Biochemist: The target is the head decoration protein, a viral protein, with this sequence: MALGTMKYSEVSAPSDVEILYNSEYVGKALTLDSTAFTSGVCKAGTPMAADGKKAATSGESGSQTSTAVGVLLRDVYEDRPQGTIVIGGYINTAKAQAHSGVTVDAIAKAAMKNVVFM
The starting binder, a 92-residue minibinder, is: SDEDEEEEEDDEDFRRVEIEDYDENSLEYLRLMIRFNRRQIRLLRRELRQAEPDSERARLLRRALREARRFLRNQKRNYRRVKREAEEAASQ

The predicted pose of the binder on its target:
């Protein structure tokens, strides 16, 4: 029994299959804000806020908060800014950070209440 | 062999849930998340049983399980609260 669905995904976006620890997730549709793009792309593995901006951690030491609600599942390009964020699931931390170039801080991880960083 | 067929019902095509909008306080959302986390805890426990004791992998899996169990407890608490509030509203 071939894993035919896996073969179909090999044609697509170069990044999205590699940020998950396993293939299971709960995602939410999200339209990305224009500020989320760097050189026309927002990379999979980037923590995202509900308003479609990249997540930000702010406040003073000891009382910081983050706007993060989920992790971008696939690269999203500015000419088609509709994407999916993982709001429940298990992230391969090393691969997600290597792909996105973003280290998800502890405040952001705590804000993402149903996302486990492996 | 009958127990093995449950995994076939969880075929890869149906392991991904994507939603457009959600209300964190709806019973439907909370049921989805509870079901998802119960499955994930089961999978992590299986992996932990296969890991070498005292290995880095075993420590990683135990940490992940603690987080997943905390999430599940929170979701169950929220589910009971929302259900109770809905029942009170219906009896008003």
């Amino acid at each position: 029994m071939a894993l035919g669905t896996m073969k179909y995904s090999e044609v697509s976006a170069p990044s999205d299959v590699e940020i998950l620890y396993n293939s299971e997730y709960v995602g939410k549709a999200l339209t990305l804000d224009s500020t989320a793009f760097t050189s026309g792309v927002c990379k999979a593995g980037t923590p995202m806020a509900a308003d479609g901006k990249k997540a930000a951690t702010s406040g003073e030491s000891g009382s910081q908060t983050s706007t993060a609600v989920g992790v971008l599942l696939r690269d999203v390009y500015e000419d088609r800014p509709q994407g999916t964020i993982v709001i429940g699931g298990y992230i391969n931390t090393a691969k997600a950070q290597a792909h996105s170039g973003v280290t998800v801080d502890a405040i952001a991880k705590a804000a993402m209440k149903n996302v486990v960083f492996m | 062999s009958d127990e093995d067929e449950e995994e076939e019902e969880d075929d890869e095509d149906f392991r991904r849930v994507e939603i457009e909008d959600y209300d964190e306080n709806s019973l439907e959302y909370l049921r989805l998340m509870i079901r998802f986390n119960r499955r994930q805890i089961r999978l992590l426990r299986r992996e932990l049983r296969q890991a070498e004791p005292d290995s880095e992998r075993a420590r990683l899996l135990r940490r992940a399980l603690r987080e997943a169990r905390r999430f599940l407890r929170n979701q169950k608490r929220n589910y009971r609260r929302v259900k109770r509030e809905a029942e009170e509203a219906a009896s008003q």
Every structure and every verdict here is computed, a judgement of how good the interface looks in a model, and no experiment stands behind any of it. Take the first trial, p.Met33Phe + p.Gln40Met + p.Gln75Asn. Does this variant bind the target less well than the best design so far, which is the starting binder?

Structural biologist: No, it is predicted to bind better, so all three mutations are carried forward. On the binder's helix 2, Met33 touches the target's Val26 and Asn114; Phe33 keeps both and adds Ile87 and Gly88. Gln40 gives up hydrogen bonds to the target's Asn22 and Glu24, while Met40 packs against Glu24 and Tyr90. On helix 3, Asn75 keeps the hydrogen bond to Asn114 with a shorter side chain. The broader nonpolar contact of Phe33 probably helps, but the three mutations aren't separated.

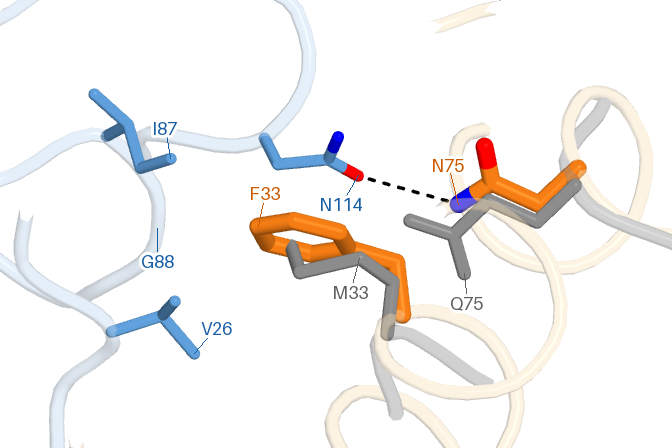
Close-up of p.Met33Phe and p.Gln75Asn, with the old side chains in gray, the new ones in orange and the target's Val26, Ile87, Gly88 and Asn114 in blue. Only one of the repeated predictions is pictured each time, with dashes for its possible hydrogen bonds; the description keeps to bonds found in a majority of the models.

Biochemist: Next is p.Asp13Leu + p.Arg15Lys + p.Leu60Phe: two loop positions and one on helix 3. Is this variant an improvement over the best design so far?

Structural biologist: No, it's a large step backward in the predictions. Asp13 sits near the target's Glu24, like charge near like charge, and Leu13 removes that but makes no lasting contact of its own. Arg15 packs against the target's Ser23 and Glu24, whereas Lys15 only grazes Glu24 and Tyr25. Phe60 loses most of Leu60's packing on Met118. Weaker contact at both 15 and 60 may explain the drop, though the trial can't divide the blame.

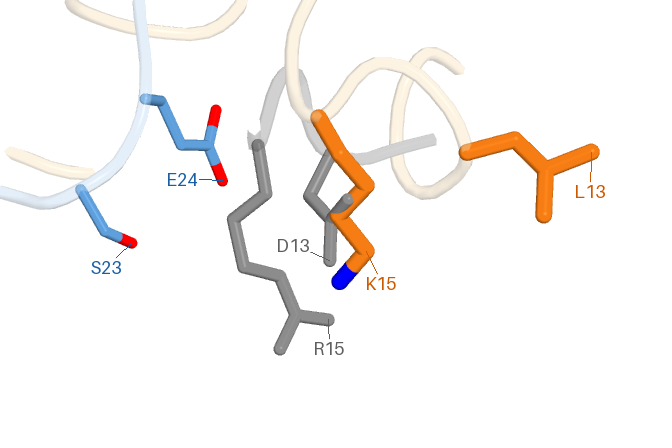
Close-up of p.Arg15Lys and p.Asp13Leu beside the target's Ser23 and Glu24.

Biochemist: Now p.Phe14Leu + p.Arg16Leu + p.Phe33Ile. Is the binder a worse one after these mutations than the best design so far?

Structural biologist: Yes, it is modelled as binding worse. Phe14, in the loop before strand 1, makes backbone hydrogen bonds to the target's Glu24 and Tyr25; Leu14 keeps only a slight touch on Tyr25. Position 16 has little contact either way. Ile33 holds on to Asn114 but loses Val26, Ile87 and Gly88. A likely contributor is that Ile is smaller than Phe and covers less of that nonpolar patch.

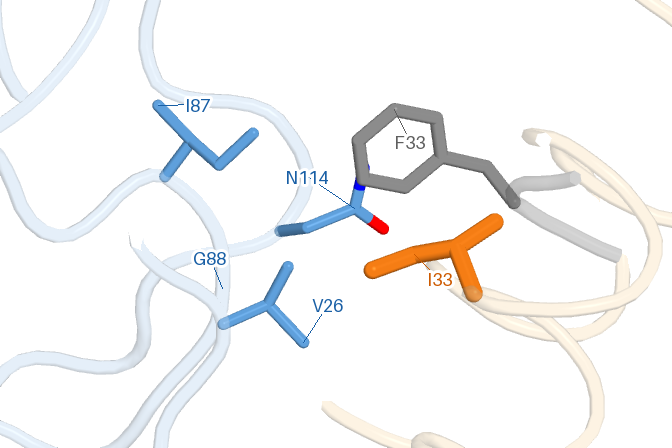
Close-up of p.Phe33Ile with the target's Val26, Ile87, Gly88 and Asn114.

Biochemist: For my report I need a short answer: what is the expected effect of p.Phe33Trp + p.Ala64Arg + p.Glu67Tyr on binding?

Structural biologist: It is expected to diminish binding. Trp33 still reaches all four of Phe33's target residues. On helix 3, Ala64 packs on the target's Met118; Arg64 instead hydrogen-bonds to the backbone of Lys109, Met112 and Lys113 and packs on Val116. Glu67 gives up its packing on Val116, and Tyr67 just brushes Lys113. The whole binder also shifts on the target, so the contacts don't show which mutation does the harm.

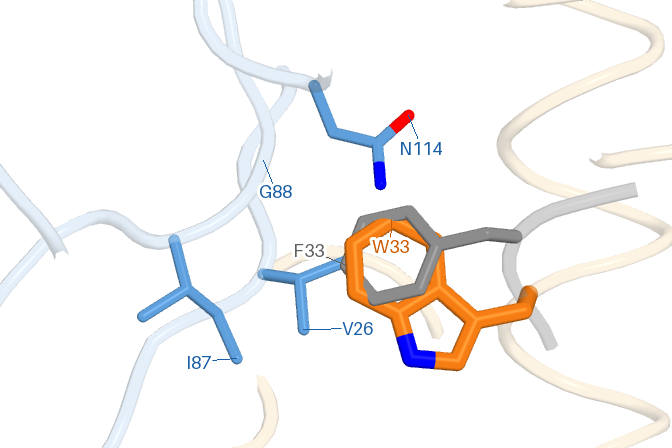
Close-up of p.Phe33Trp with the target's Val26, Ile87, Gly88 and Asn114.

Biochemist: Then p.Tyr22Ile + p.Phe33Tyr + p.Leu60Ser. Does this variant bind less well than the best design so far?

Structural biologist: Yes, much less well, by prediction. Ile22, in the loop after strand 1, keeps Tyr22's contacts with the target's Lys28 and Ile87. Tyr33 keeps Val26 and Asn114 but loses Ile87 and Gly88. Ser60 has almost nothing left of Leu60's packing on Met118. Small, polar Ser is a poor stand-in for Leu against a nonpolar Met, which may be part of the loss.

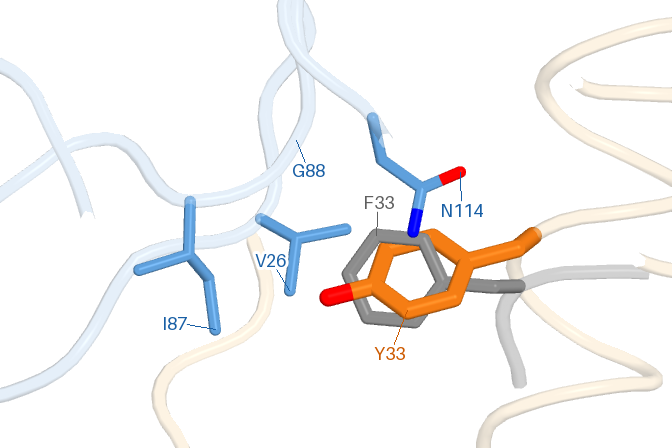
Close-up of p.Phe33Tyr with the target's Val26, Ile87, Gly88 and Asn114.

Biochemist: Consider p.Val17Ile + p.Phe33Met + p.Asn75Leu. Is it an improvement over the best design so far?

Structural biologist: No, it's predicted to be on par, and the best design so far stays as it is. Ile17 preserves the backbone hydrogen bonding between strand 1 and the target's Gly27. Met33 keeps Val26 and Asn114 without Ile87 or Gly88. Leu75 loses the hydrogen bond to Asn114. Met is flexible and nonpolar, so it may still suit this patch; the contacts alone don't explain why the losses cost so little.

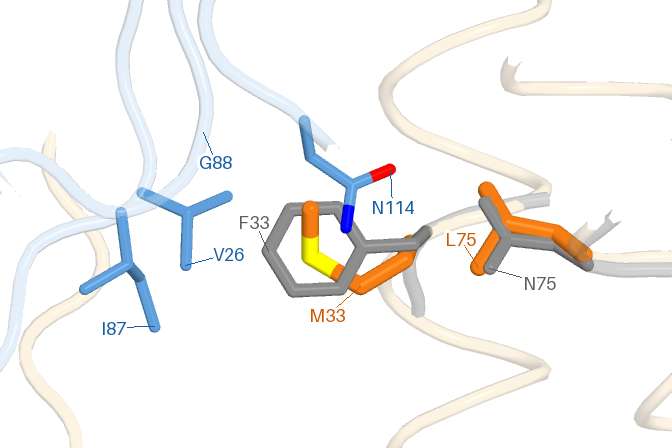
Close-up of p.Phe33Met and p.Asn75Leu with the target's Val26, Ile87, Gly88 and Asn114.

Biochemist: And p.Phe14Leu + p.Glu24Val + p.Phe71Gln: is the binder worse for it than the best design so far?

Structural biologist: No, it is expected to bind about the same. Leu14 again loses the backbone hydrogen bonds made at Phe14. The binder's Glu24 forms a salt bridge with the target's Lys113, and Val24 makes no steady contact. On helix 3, Phe71 packs along Lys113, Asn114, Val115 and Val116; Gln71 stays on the first two and hydrogen-bonds to the backbone of Lys113 and Val115. Those new hydrogen bonds may offset the lost nonpolar contact.

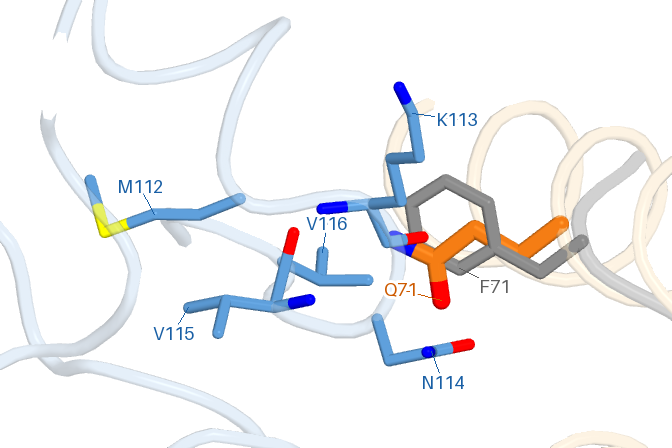
Close-up of p.Phe71Gln with the target's Met112, Lys113, Asn114, Val115 and Val116.

Biochemist: A short answer again, please: what is the expected effect of p.Ala68Pro + p.Phe71Tyr, both on helix 3?

Structural biologist: It is expected to diminish binding, and by a lot. Position 68 only grazes the target's Tyr90 before and after. Tyr71 keeps Lys113 and Asn114, gains a hydrogen bond to the backbone of Lys113, and loses Val115 and Val116. Gln71 also lost that valine packing without a predicted penalty, so suspicion falls on Pro68, since proline tends to disrupt helices. That remains an inference, as the two weren't tried apart.

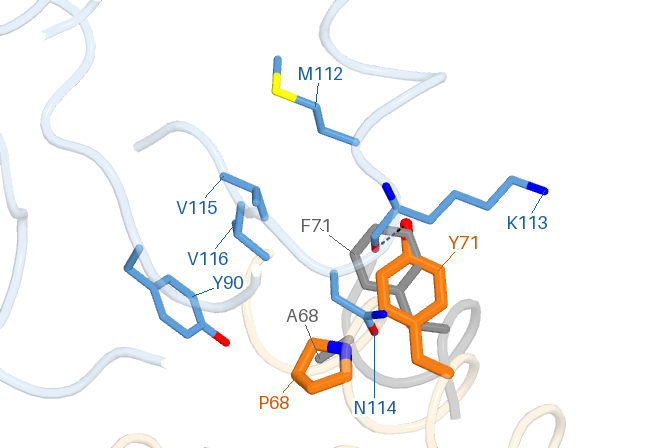
Close-up of p.Phe71Tyr and p.Ala68Pro with the target's Tyr90, Met112, Lys113, Asn114, Val115 and Val116.

Biochemist: What about p.Phe33Arg + p.Asn37Ser on helix 2? Does the variant bind less well than the best design so far?

Structural biologist: Yes, far less well in the model. Arg33 keeps only Asn114, losing Val26, Ile87 and Gly88. Ser37 retains Asn37's hydrogen bond to Asn114, though the neighbouring binder residue Tyr29 loses its own. The likeliest reason is that a charged side chain fits poorly where Phe33 covers nonpolar residues.

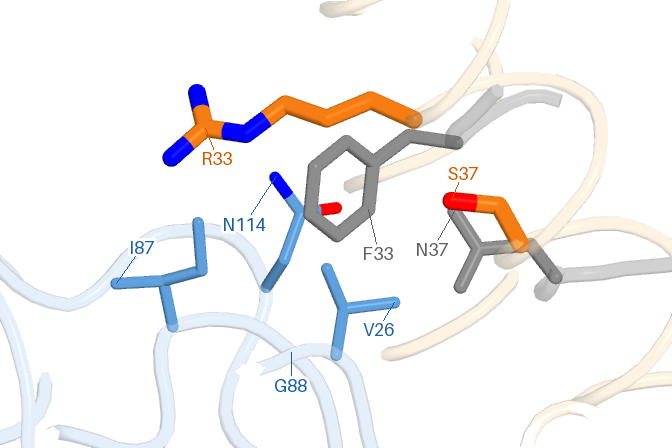
Close-up of p.Phe33Arg and p.Asn37Ser with the target's Val26, Ile87, Gly88 and Asn114.

Biochemist: Now p.Glu20Gln + p.Phe33His. Is this an improvement over the best design so far?

Structural biologist: No, it's a step backward, as predicted. Position 20, in the loop after strand 1, touches the target only lightly with either residue. His33 keeps Val26, Ile87 and Asn114 but drops Gly88. His is more polar than Phe, which probably makes it a weaker partner for this patch.

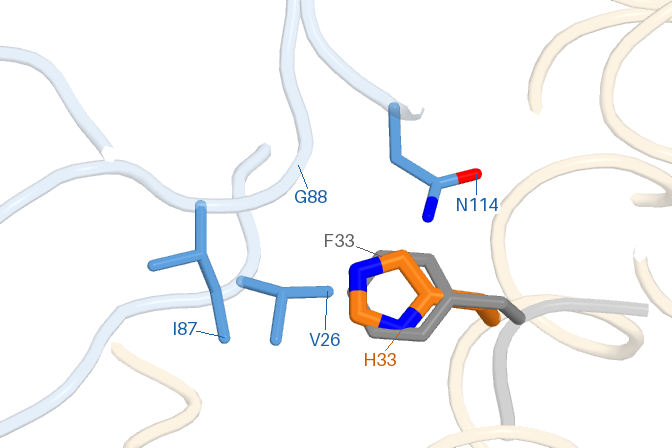
Close-up of p.Phe33His with the target's Val26, Ile87, Gly88 and Asn114.

Biochemist: Next, p.Glu24Asp + p.Phe36Tyr. Is the binder worse with these than the best design so far?

Structural biologist: No, the prediction is about the same. Asp24 loses the salt bridge with the target's Lys113, leaving a faint touch. On helix 2, Tyr36 keeps all of Phe36's packing, on Glu24, Tyr25, Val26, Gly88, Gly89 and Tyr90, and adds a hydrogen bond to the backbone of Glu24. Tyr keeps the aromatic ring, which plausibly is why the swap is tolerated.

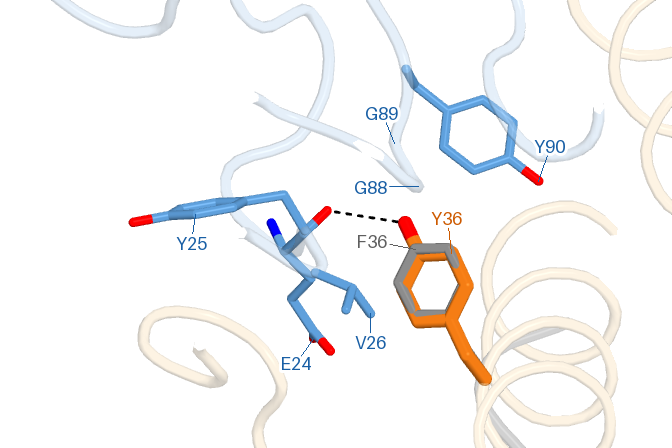
Close-up of p.Phe36Tyr with the target's Glu24, Tyr25, Val26, Gly88, Gly89 and Tyr90.

Biochemist: In brief, what is the expected effect of p.Glu24Gln + p.Phe33His?

Structural biologist: It is expected to diminish binding. Gln24 can't form Glu24's salt bridge with Lys113 and only skims that residue and Ala111. His33 again keeps Val26, Ile87 and Asn114 without Gly88. Since Val24 and Asp24 also lost the salt bridge in variants predicted to be on par, His33 looks the likelier cause, though Gln24 isn't tested alone.

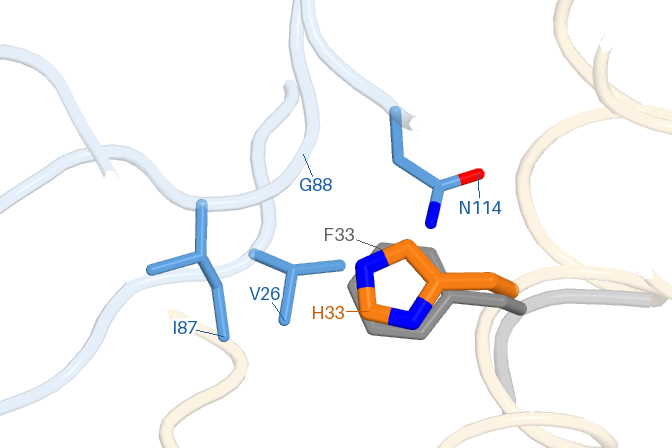
Close-up of p.Phe33His, here from the trial with p.Glu24Gln, with the target's Val26, Ile87, Gly88 and Asn114.

Biochemist: Then p.Val17Phe + p.Glu47Met + p.Leu60Trp. Does this variant bind less well than the best design so far?

Structural biologist: Yes, much less well, according to the model. Phe17 loses the strand's backbone hydrogen bonding to the target's Gly27 and merely skims Val26, Gly27 and Lys28. On helix 2, Met47 still packs on Tyr21 but without Glu47's hydrogen bond. Trp60 keeps Met118 and adds Tyr21. Bulky Phe17 may disturb the strand pairing, but three mutations changed together.

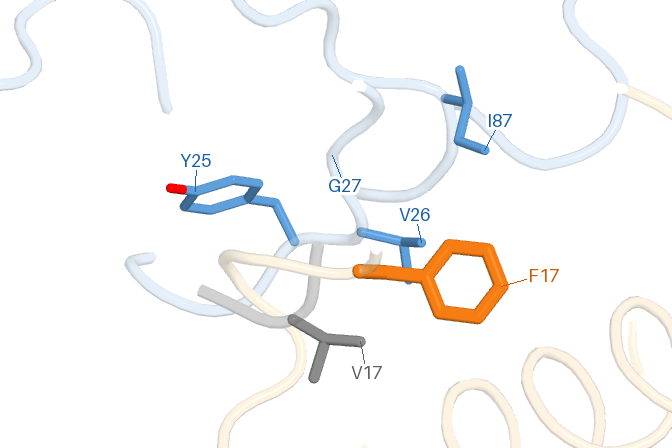
Close-up of p.Val17Phe with the target's Tyr25, Val26, Gly27 and Ile87.

Biochemist: Is p.Phe36Trp + p.Ala68Ile an improvement over the best design so far?

Structural biologist: No, it's a predicted step backward. Trp36 packs only on Tyr25 and Val26, losing Glu24, Gly88, Gly89 and Tyr90. Ile68 adds no more than a light touch on Val116. The larger Trp probably fits less well in the space Phe36 fills, although Ile68 could contribute.

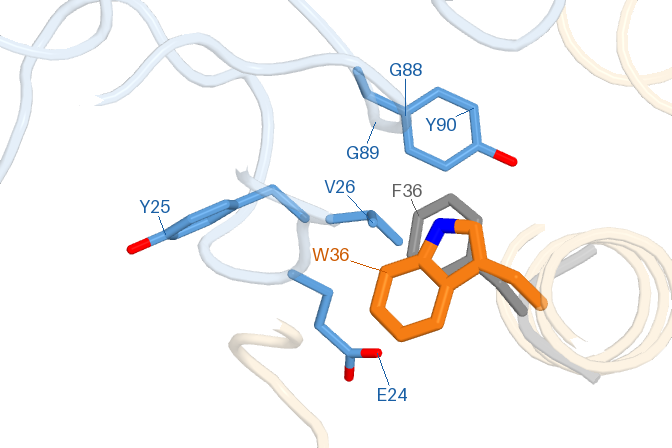
Close-up of p.Phe36Trp with the target's Glu24, Tyr25, Val26, Gly88, Gly89 and Tyr90.

Biochemist: Now p.Arg39Gln + p.Phe71His. Is the binder worse after these than the best design so far?

Structural biologist: No, it is predicted to bind better, so both mutations join the three already carried. On helix 2, Arg39 has a salt bridge with the target's Glu24, and Gln39 barely reaches it. On helix 3, His71 loses Val115 and Val116, keeps Lys113 and Asn114, and hydrogen-bonds to the backbone of Lys113. That polar contact may help, but the contacts don't fully explain the gain, nor show which mutation brings it.

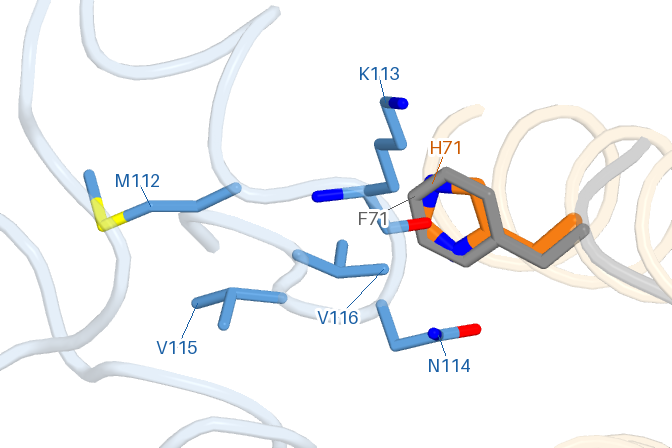
Close-up of p.Phe71His with the target's Met112, Lys113, Asn114, Val115 and Val116.

Biochemist: On that new best design, what is the expected effect of p.Phe33Pro + p.Asn75Met, in short?

Structural biologist: It is expected to diminish binding severely. The model can't settle on a reliable placement for the variant, so there are no new contacts to read. What is at stake is Phe33's packing and Asn75's hydrogen bond to Asn114. Proline within helix 2 probably disturbs the helix itself, though Met75 came along with it.

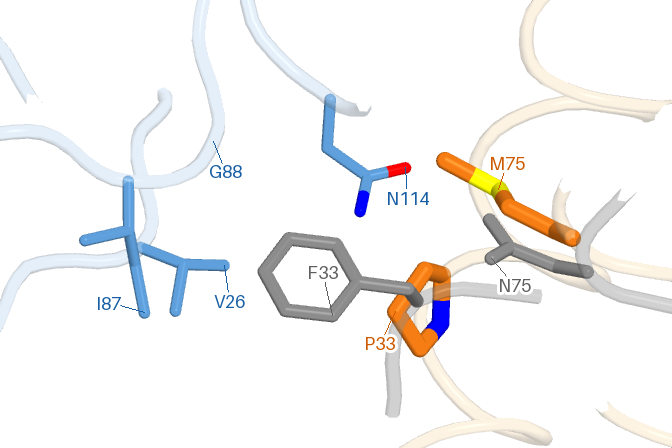
Close-up of p.Phe33Pro and p.Asn75Met, the variant laid onto the earlier design's pose, with the target's Val26, Ile87, Gly88 and Asn114.

Biochemist: And p.Phe33Trp + p.Leu43Val, both on helix 2? Does the variant bind less well than the best design so far?

Structural biologist: Yes, far less well, by prediction. Trp33 again touches the same four residues as Phe33. Val43 loses a light contact with the target's Asn22 and Glu24. Elsewhere, the binder's Tyr22 loses Ile87 and its Tyr29 loses a hydrogen bond to Asn114. Trp's extra bulk may push these neighbours away, but Val43 can't be ruled out.

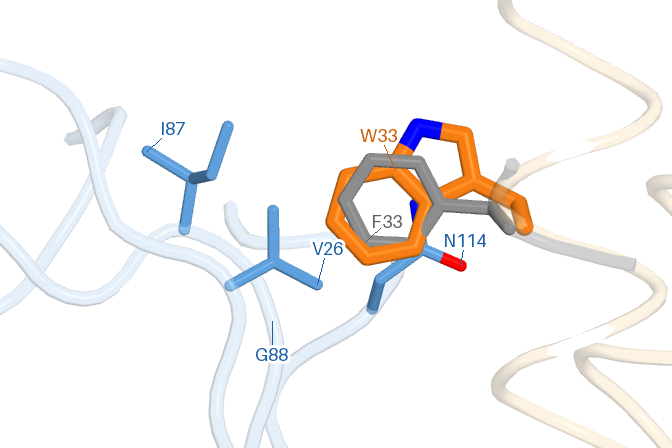
Close-up of p.Phe33Trp, here from the trial with p.Leu43Val, with the target's Val26, Ile87, Gly88 and Asn114.

Biochemist: Which design stands as the overall best?

Structural biologist: The one carrying p.Met33Phe + p.Arg39Gln + p.Gln40Met + p.Phe71His + p.Gln75Asn, predicted to bind far better than the starting binder. Its sequence is: SDEDEEEEEDDEDFRRVEIEDYDENSLEYLRLFIRFNRQMIRLLRRELRQAEPDSERARLLRRALREARRHLRNNKRNYRRVKREAEEAASQ

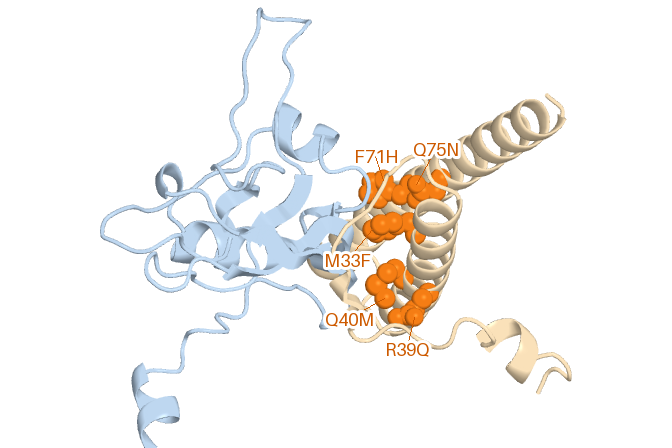
The whole final complex, with the target in pale blue, the binder in pale orange and the side chains that differ from the start as orange spheres.

Biochemist: So what does this target want from a binder?

Structural biologist: The predictions favor a nonpolar core on helix 2. Position 33 wants Phe, against Val26, Ile87, Gly88 and Asn114. Met is the only replacement there that comes out level; variants with Ile, Tyr, His, Trp, Arg or Pro all fall behind, always alongside other mutations. Position 36 wants a Phe or Tyr ring, and Trp looks less suitable. Met40 and Leu44 add nonpolar contact with Tyr90.

Strand 1 should keep its backbone pairing with Tyr25, Gly27 and Ala29. Val or Ile at 17 is compatible with that, while Phe is doubtful.

On helix 3, position 71 favors a side chain that can hydrogen-bond to the backbone near Lys113: His appears in the best design and Gln comes out level, while Tyr was tried only beside a proline. Asn75 bonds to Asn114, though Leu is tolerated in one combination. Keep Leu60 on Met118, since every variant that replaces it does much worse, with other mutations present each time.

The salt bridges from the binder's Glu24 and Arg39 look dispensable. What to avoid is charge at 33, proline inside the helices, and the assumption that keeping the same contacts keeps the binding: Trp33 keeps them all, and both variants that carry it are predicted to be worse.